# Tuning an Antibody Against an NTF2-Like Protein, One Step at a Time

The target was a bacterial protein of the nuclear transport factor 2 family; the sequence used may be one domain of it. The binder was an antibody Fv, a heavy-chain and a light-chain variable domain. Every structure and every binding outcome below was computed by a structure prediction model; none was measured in an assay.

Target sequence: MIENDADEIGRFMADDWTIVGSDGSIGDKATFLGLVRSETLTHDVMESGDFNVRVYGDSAVVTSHGVSGGKYQGQPFREVERVSCVFVRQGGEWKCVLTHLSRIATSAPPNS

Starting binder: VH: EVQLVESGGGLVQPGGSLRLSCAASGYTFTSGYINWVRQAPGKGLEWVGDIYPKDGETNYNQNFKDRFTISRDKSKNTAYLQMNSLRAEDTAVYYCARFGGDRRVGEYKAYWGQGTLVTVSS VL: DIQMTQSPSSLSASVGDRVTITCRASESLNFLGTNLLNWFQQKPGKAPKLLIYSASTLQSGVPSRFSGSGSGTDFTLTISSLQPEDFATYYCHQNLKPPWAFGQGTKVEIK

In silico complex, binder last:
Amino acid sequence: MIENDADEIGRFMADDWTIVGSDGSIGDKATFLGLVRSETLTHDVMESGDFNVRVYGDSAVVTSHGVSGGKYQGQPFREVERVSCVFVRQGGEWKCVLTHLSRIATSAPPNS
Amino acid sequence: EVQLVESGGGLVQPGGSLRLSCAASGYTFTSGYINWVRQAPGKGLEWVGDIYPKDGETNYNQNFKDRFTISRDKSKNTAYLQMNSLRAEDTAVYYCARFGGDRRVGEYKAYWGQGTLVTVSS
Amino acid sequence: DIQMTQSPSSLSASVGDRVTITCRASESLNFLGTNLLNWFQQKPGKAPKLLIYSASTLQSGVPSRFSGSGSGTDFTLTISSLQPEDFATYYCHQNLKPPWAFGQGTKVEIK
Repeated sequence: MIENDADEIGRFMADDWTIVGSDGSIGDKATFLGLVRSETLTHDVMESGDFNVRVYGDSAVVTSHGVSGGKYQGQPFREVERVSCVFVRQGGEWKCVLTHLSRIATSAPPNS
Repeated sequence: EVQLVESGGGLVQPGGSLRLSCAASGYTFTSGYINWVRQAPGKGLEWVGDIYPKDGETNYNQNFKDRFTISRDKSKNTAYLQMNSLRAEDTAVYYCARFGGDRRVGEYKAYWGQGTLVTVSS
Repeated sequence: DIQMTQSPSSLSASVGDRVTITCRASESLNFLGTNLLNWFQQKPGKAPKLLIYSASTLQSGVPSRFSGSGSGTDFTLTISSLQPEDFATYYCHQNLKPPWAFGQGTKVEIK
């Protein structure tokens, strides 16, 4: 089970980081850290893999496969997503400036 | 049982100082913000500021940030509101509160103390 | 900073009336499919009590005559049939990001 560690999450985000959800909603760093710190958003599963990293000088684009689950405003969730991140080098460190989530659709058998 | 208990209110003269305490119990103190919210007589709720007890980071309503300081002592599960240069308009009931998910019951919750009265009067 | 505006500031109604209170946020409270808005009830001399979270989800133990609706920037609290115990002041509260904020409150008086 992954702990809700706002300090670790915030360390790799740039001050102007944004996240685009699969529903097209956009949050900033203050929004996301506030939800995590208040435990309005909690995770009990957070896994990633299938990393592809492309570096272009002082920028990088990372895509991955993510599985997340937990509770959001008390409601359980489980999501499987394609995750894209853009990193830039700032002051000798790589900081994420953008995270974009795209829900991976799953097939269900047709009901007969 | 989650409880928040304010203390330290009382009568103080204009220009004076007062420190309020918010003792928390029944949950992990470092999980979630502790908020200070005040209510002047006959007026609405006014958010004063908060603290994240794990690292001590604070946010303030800009109207108060020059005179009020929020802190905590993790060993006592207690948050503090230090109020300086008090004015008559600071007379209010001061609440501490926690808003957020409660992992113990799996639901979004709001926990409030009963409030402590601060009266600033000459 | 997100500003919260309630309307009306006060109202008088009779037992059994339908009461509607509105709340507007200065920016959208929708994030990741949820509207991060709370409604609180406060009776004189008491701490506030959470009625509704996520704009429309009733807290456990809240009577079904209370409902919440709206999204984005515009939200509504409705009491379908006002009861004598509903005489109170109601506040909306944005739960999207710090600095947090309340609306100025709506006092509901039984006439």

Residues are numbered sequentially along each chain shown. The target's site combined a helix (Ala30 to Ser38), strands (Ile19 to Asp28) and loops (Glu39 to Thr42 and Lys71 to Pro76). It offered a greasy patch around Ile19, Ile26 and Leu35, positive charges at Arg37 and Lys71, and negative ones at Asp23, Asp28 and Glu39. In the starting model, the light-chain covered the greasy patch, while the heavy-chain lay over Arg37, Glu39 and Lys71.

Each step tested one or two mutations on the current lead, the best design so far.

## Step 1: heavy-chain Y108F

The predicted binding verdict for heavy-chain Y108F was steady, so the current lead stayed as it was. Tyr108, in CDR-H3, had touched the target's Thr40 and Gln73. Phe108 kept the contact with Thr40 but lost the one with Gln73. The two side chains differ only by a hydroxyl, which apparently contributed little here.

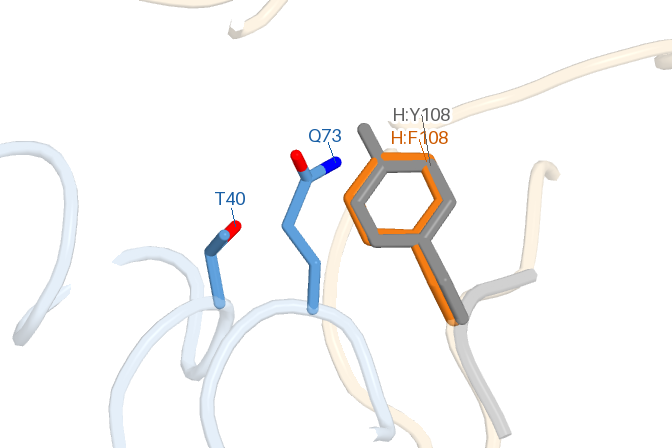
Heavy-chain Y108F, with the old side chain in gray, the new one in orange, and target residues Thr40 and Gln73 in blue. The close-ups each come from a single predicted structure, whose polar contacts are dashed; some don't hold up in repeat predictions, and the text doesn't count them.

## Step 2: light-chain G33S

Binding to the target after light-chain G33S was predicted, tentatively, to improve, and the mutation was carried forward. Gly33, in CDR-L1, had made a backbone hydrogen bond to the target's Asp23. Ser33 kept it and added a second hydrogen bond from its side chain. A small polar group probably suits this spot because it can pair with the acidic Asp23.

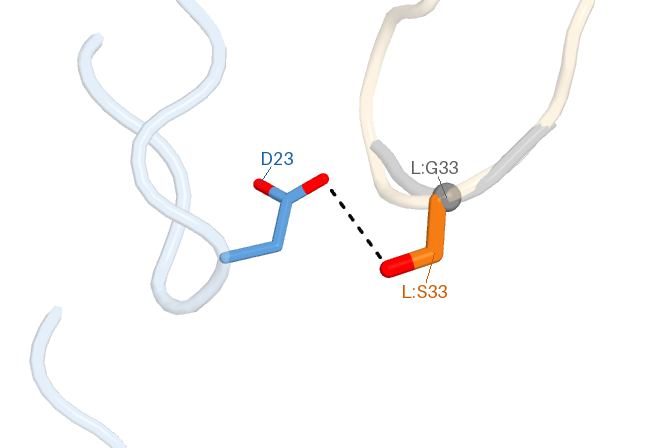
Light-chain G33S beside target residue Asp23.

## Step 3: heavy-chain Y52I with light-chain L36Y

The binder bearing heavy-chain Y52I and light-chain L36Y was predicted to engage the target far less tightly than the current lead, which was kept. In CDR-H2, Ile52 still touched Arg37, as Tyr52 had. In CDR-L1, Tyr36 kept Leu36's contacts with the target's Leu35 and Gln73 and added Thr40. Light-chain Tyr53 and Asn95 also gained hydrogen bonds, to Gln75 and Gln73. Against that, heavy-chain Gly32 lost its backbone pairing with Arg37, and Tyr33 lost contact with Gly34 and Arg37. The weaker hold on Arg37 may have contributed, but the pair cannot be split.

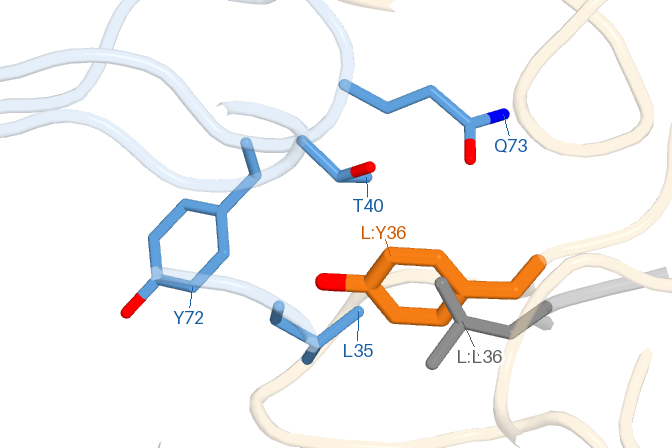
Light-chain L36Y near target residues Leu35, Thr40, Tyr72 and Gln73.

## Step 4: heavy-chain G101H with light-chain F31L

Against the target, heavy-chain G101H and light-chain F31L together made for a much worse binder by prediction, and neither was kept. Phe31, in CDR-L1, had sat among the target's Ile19, Ile26, Gly27, Thr31, Phe32 and Leu35. Leu31 lost all those contacts, keeping only the backbone hydrogen bond to Tyr72. In CDR-H3, His101 kept the backbone pairing with Glu39, lost the one with Ser38, and touched Lys71. Leucine is smaller than phenylalanine and not aromatic, so it may fill the greasy patch poorly; the histidine's share is unknown.

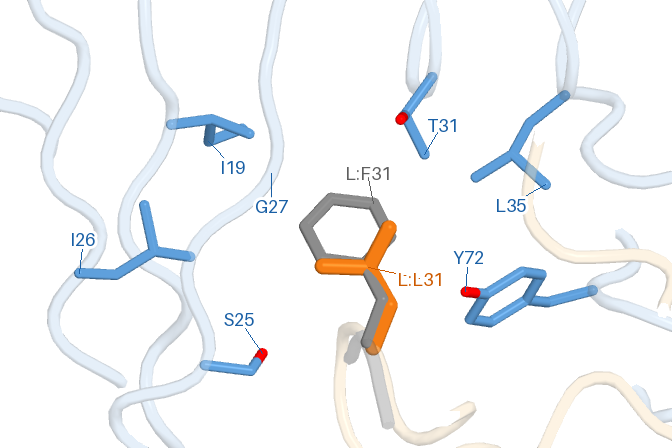
Light-chain F31L near target residues Ile19, Ser25, Ile26, Gly27, Thr31, Leu35 and Tyr72.

## Step 5: heavy-chain G101L with light-chain F31Q

For heavy-chain G101L and light-chain F31Q, the model expected binding to fall steeply, and the current lead stood. The same two positions were changed again, but this time the model could not place either new residue with confidence, so there are no reliable new contacts to compare. What was given up is clear: Gly101's backbone pairing with Ser38 and Glu39, and Phe31's broad greasy contact. Polar glutamine is a likely mismatch for that patch, though Leu101 could also have done harm.

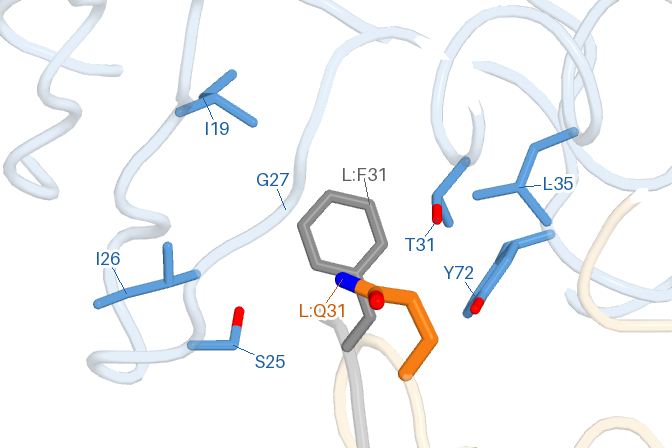
Light-chain F31Q near target residues Ile19, Ser25, Ile26, Gly27, Thr31, Leu35 and Tyr72.

## Step 6: heavy-chain Y108I with light-chain S54Y

In terms of predicted binding, heavy-chain Y108I with light-chain S54Y was a step backward from the current lead, and both were dropped. Ile108 still touched Thr40, as Tyr108 had. In CDR-L2, Ser54 had hydrogen-bonded to Gln73; the side chain of Tyr54 instead bonded to the backbone of Thr40 and lay against Tyr72. Elsewhere, heavy-chain Gly106 gained a backbone pairing with Gly74, while the salt bridge from heavy-chain Arg98 to Glu39 and Phe31's backbone bond to Tyr72 disappeared. With gains and losses so mixed, the contacts do not explain the result.

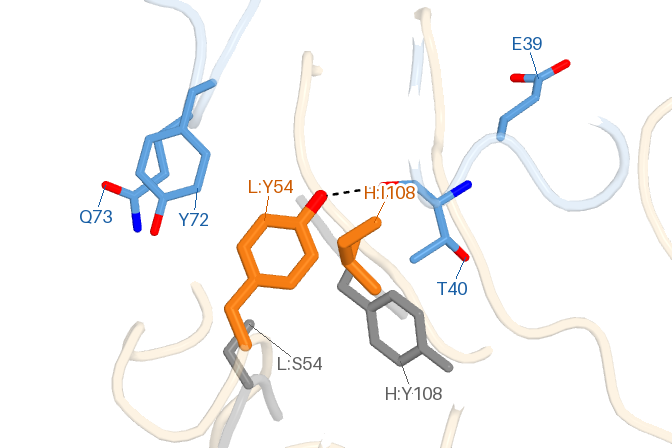
Heavy-chain Y108I and light-chain S54Y near target residues Glu39, Thr40, Tyr72 and Gln73.

## Step 7: light-chain L36Y with light-chain S54R

The predicted binding verdict for L36Y and S54R, both in the light-chain, was worsened, so neither was carried forward. Tyr36 kept Leu35 but exchanged Gln73 for Thr40. Arg54 likewise gave up Ser54's hydrogen bond to Gln73, its side chain bonding to the backbone of Thr40 instead. Nearby, Phe31 lost its contact with Ile26 and its backbone bond to Tyr72. A new salt bridge from heavy-chain Lys54 to Asp7 evidently did not compensate. The two larger side chains may have disturbed Phe31's fit, but their effects cannot be separated.

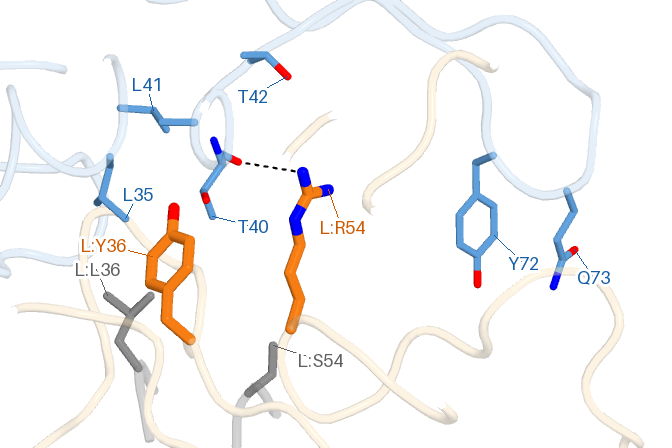
Light-chain L36Y and S54R near target residues Leu35, Thr40, Leu41, Thr42, Tyr72 and Gln73.

## Step 8: heavy-chain G32Q with light-chain N35T

Binding to the target after heavy-chain G32Q and light-chain N35T was predicted, tentatively, to be reduced, and the current lead remained. Gly32, in CDR-H1, had paired backbone to backbone with Arg37. Gln32 lost that pairing and instead touched Ser38 and Glu39, with a hydrogen bond to Glu39. In CDR-L1, residue 35 made only marginal contact with Gln73 before and after. The Arg98 salt bridge to Glu39 and Ser33's side-chain bond to Asp23 were also lost. One new polar contact probably did not repay those losses.

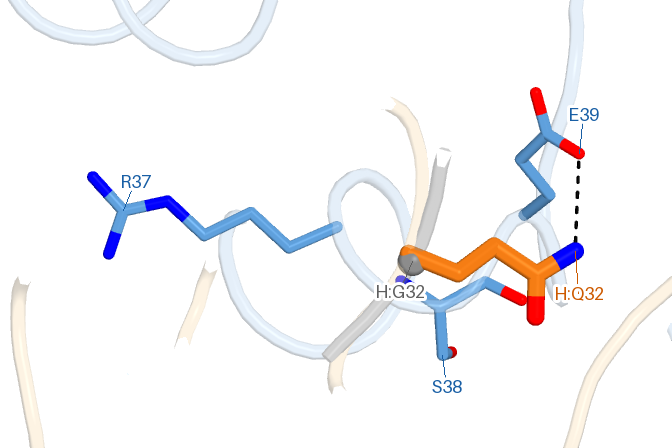
Heavy-chain G32Q near target residues Arg37, Ser38 and Glu39.

## Step 9: heavy-chain E57N with heavy-chain G106D

The binder bearing E57N and G106D, both in the heavy-chain, was predicted to engage the target more tightly than the current lead, and it became the new one. In CDR-H2, Glu57 had only grazed Arg37; Asn57 lay against it and formed a hydrogen bond. In CDR-H3, Gly106 had made slight contact with Lys71 and Gly74; Asp106 formed a salt bridge with Lys71 and touched Pro76. Arg103 and Val105 added backbone hydrogen bonds to Lys71, although Arg103 lost its contact with Glu39. Placing a negative charge by Lys71 is a plausible source of the gain, but the mutations were not tested apart.

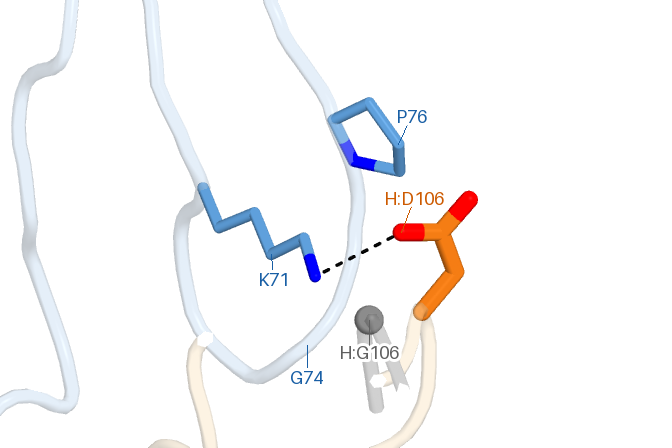
Heavy-chain G106D near target residues Lys71, Gly74 and Pro76, with the old binder laid onto the new pose.

## Step 10: heavy-chain Y52A

Against the target, heavy-chain Y52A made for an essentially unchanged binder by prediction, so the current lead kept Tyr52. That side chain had touched Arg37 and hydrogen-bonded to the backbone of the target's Asn4. Ala52 retained contact with Arg37, and heavy-chain Lys54 took over the bond to Asn4. That substitution may be why losing a large aromatic ring cost so little, even though Tyr33's backbone pairing with Arg37 also vanished.

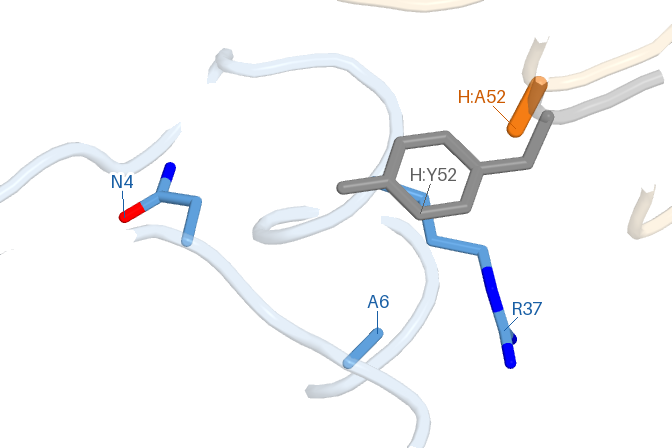
Heavy-chain Y52A near target residues Asn4, Ala6 and Arg37.

## Step 11: heavy-chain G101T

For heavy-chain G101T, the model expected binding to fall sharply, and the mutation was rejected. Thr101 kept Gly101's backbone pairing with Glu39 and even added a side-chain hydrogen bond to Glu39's backbone. Yet Arg103 and Val105 lost their backbone bonds to Lys71, and Asp106 lost contact with Pro76. Glycine has no side chain, so the added bulk may have shifted the rest of the loop.

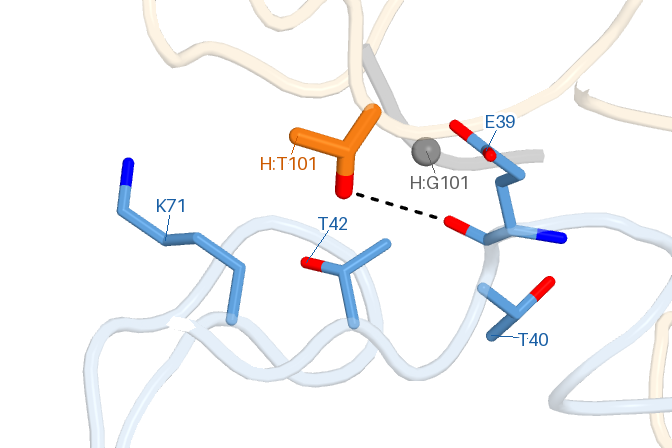
Heavy-chain G101T near target residues Glu39, Thr40, Thr42 and Lys71.

## Step 12: heavy-chain S31R with heavy-chain Y33L

In terms of predicted binding, S31R with Y33L, both in CDR-H1 of the heavy-chain, was an improvement over the current lead, and the pair was carried forward. Ser31 had hydrogen-bonded to Glu39; Arg31 lay against it instead. Leu33 kept Tyr33's backbone pairing with Arg37 and its contacts with Arg37 and Ser38, giving up only Gly34. Gly32 regained its own backbone pairing with Arg37, while the salt bridges from Asp55 to Arg37 and from Arg98 to Glu39 were lost. A positive side chain beside Glu39 is chemically sensible, but the credit cannot be divided.

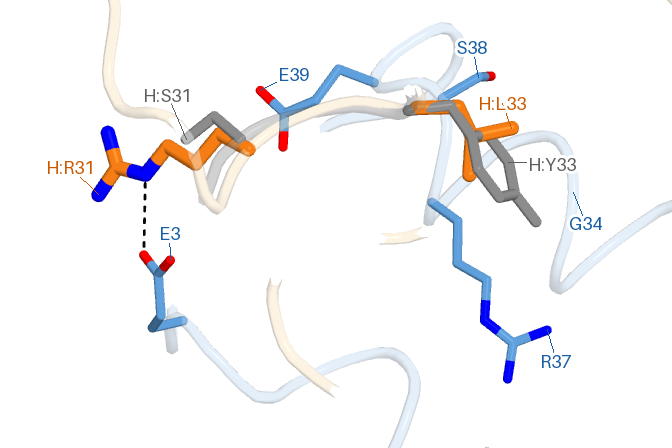
Heavy-chain S31R and Y33L near target residues Glu3, Gly34, Arg37, Ser38 and Glu39.

## Step 13: heavy-chain D55A with heavy-chain V105W

The predicted binding verdict for heavy-chain D55A and V105W was steady, and the current lead was left alone. Asp55, in CDR-H2, had sat close to the target's Asp7, a pairing of like charges; Ala55 made little contact there. Trp105 kept Val105's backbone hydrogen bond to Lys71. Relief from the charge clash may have been offset by the loss of Leu33's backbone pairing and Asn57's hydrogen bond, both to Arg37.

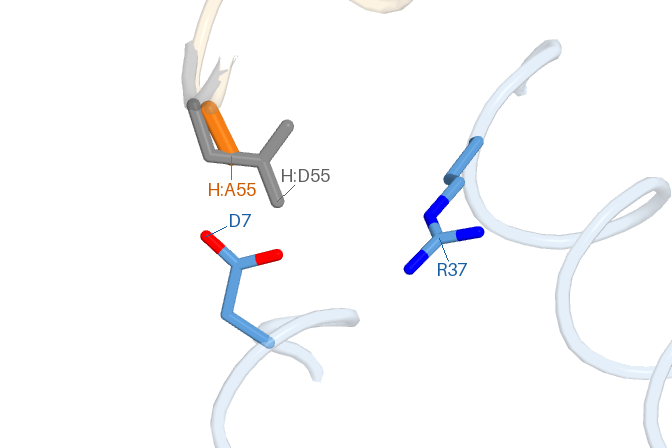
Heavy-chain D55A near target residues Asp7 and Arg37.

## Step 14: heavy-chain D106E with light-chain K97L

Binding to the target after heavy-chain D106E and light-chain K97L was predicted, tentatively, to be reduced, and neither was kept. Glu106 still touched Pro76 but lost Asp106's salt bridge with Lys71, despite carrying the same charge. In CDR-L3, Leu97 touched Ala30 and Thr31 but could not replace Lys97's salt bridge with Asp28. Arg37 also lost its bonds with Leu33 and Asn57. Losing two charge pairs at once probably hurt, in proportions unknown.

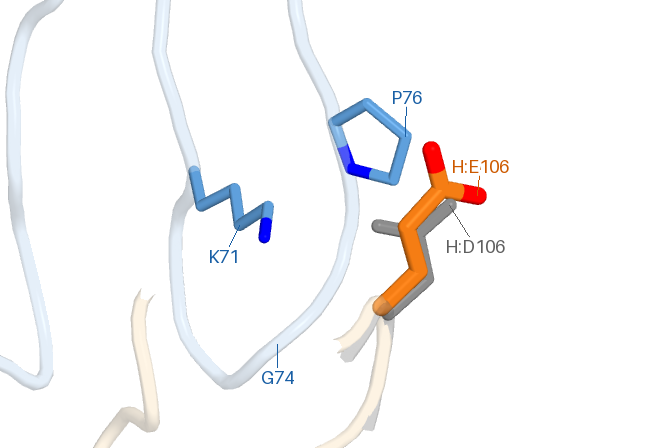
Heavy-chain D106E near target residues Lys71, Gly74 and Pro76.

## The final design

The best design overall was the lead from Step 12. It carried light-chain G33S and heavy-chain S31R, Y33L, E57N and G106D, and was predicted to bind far better than the starting binder, with a confidently modelled interface.

Final binder: VH: EVQLVESGGGLVQPGGSLRLSCAASGYTFTRGLINWVRQAPGKGLEWVGDIYPKDGNTNYNQNFKDRFTISRDKSKNTAYLQMNSLRAEDTAVYYCARFGGDRRVDEYKAYWGQGTLVTVSS VL: DIQMTQSPSSLSASVGDRVTITCRASESLNFLSTNLLNWFQQKPGKAPKLLIYSASTLQSGVPSRFSGSGSGTDFTLTISSLQPEDFATYYCHQNLKPPWAFGQGTKVEIK

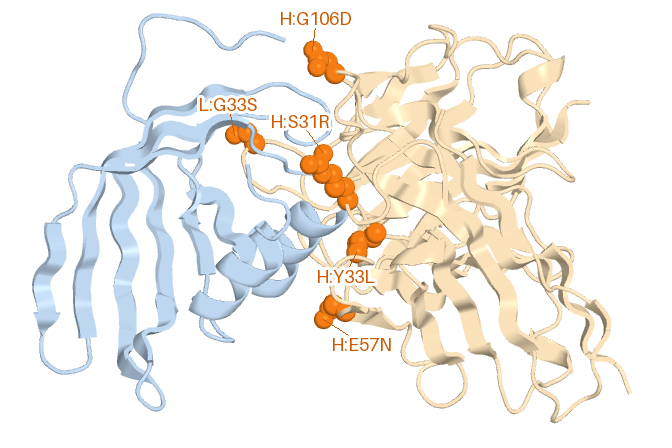
The whole final complex, with the target in pale blue, the binder in pale orange, and the side chains that differ from the start as orange spheres.

## What this target wants from a binder

The predictions favor a large aromatic side chain at light-chain position 31, buried against Ile19, Ile26 and Leu35. Leucine and glutamine both fared far worse there, though always alongside a change at heavy-chain 101. That heavy-chain position favors glycine: threonine alone was enough for a large predicted loss.

Charge and polarity should match the surface. The predictions favor a small hydroxyl at light-chain 33 for Asp23, and they are consistent with lysine at light-chain 97 for Asp28, aspartate at heavy-chain 106 for Lys71, and arginine at heavy-chain 31 for Glu39. Those last three were tested only in pairs. Arg37 appears best served by backbone pairing from heavy-chain 32 and 33, with asparagine at 57.

Some positions looked forgiving: heavy-chain 108 accepted phenylalanine and heavy-chain 52 accepted alanine with little predicted change. What the predictions advise against is bulk at heavy-chain 101 and, less certainly, polar or smaller replacements at light-chain 31, tyrosine at light-chain 36, and large side chains at light-chain 54. A new contact is not enough if it disturbs the contacts around it.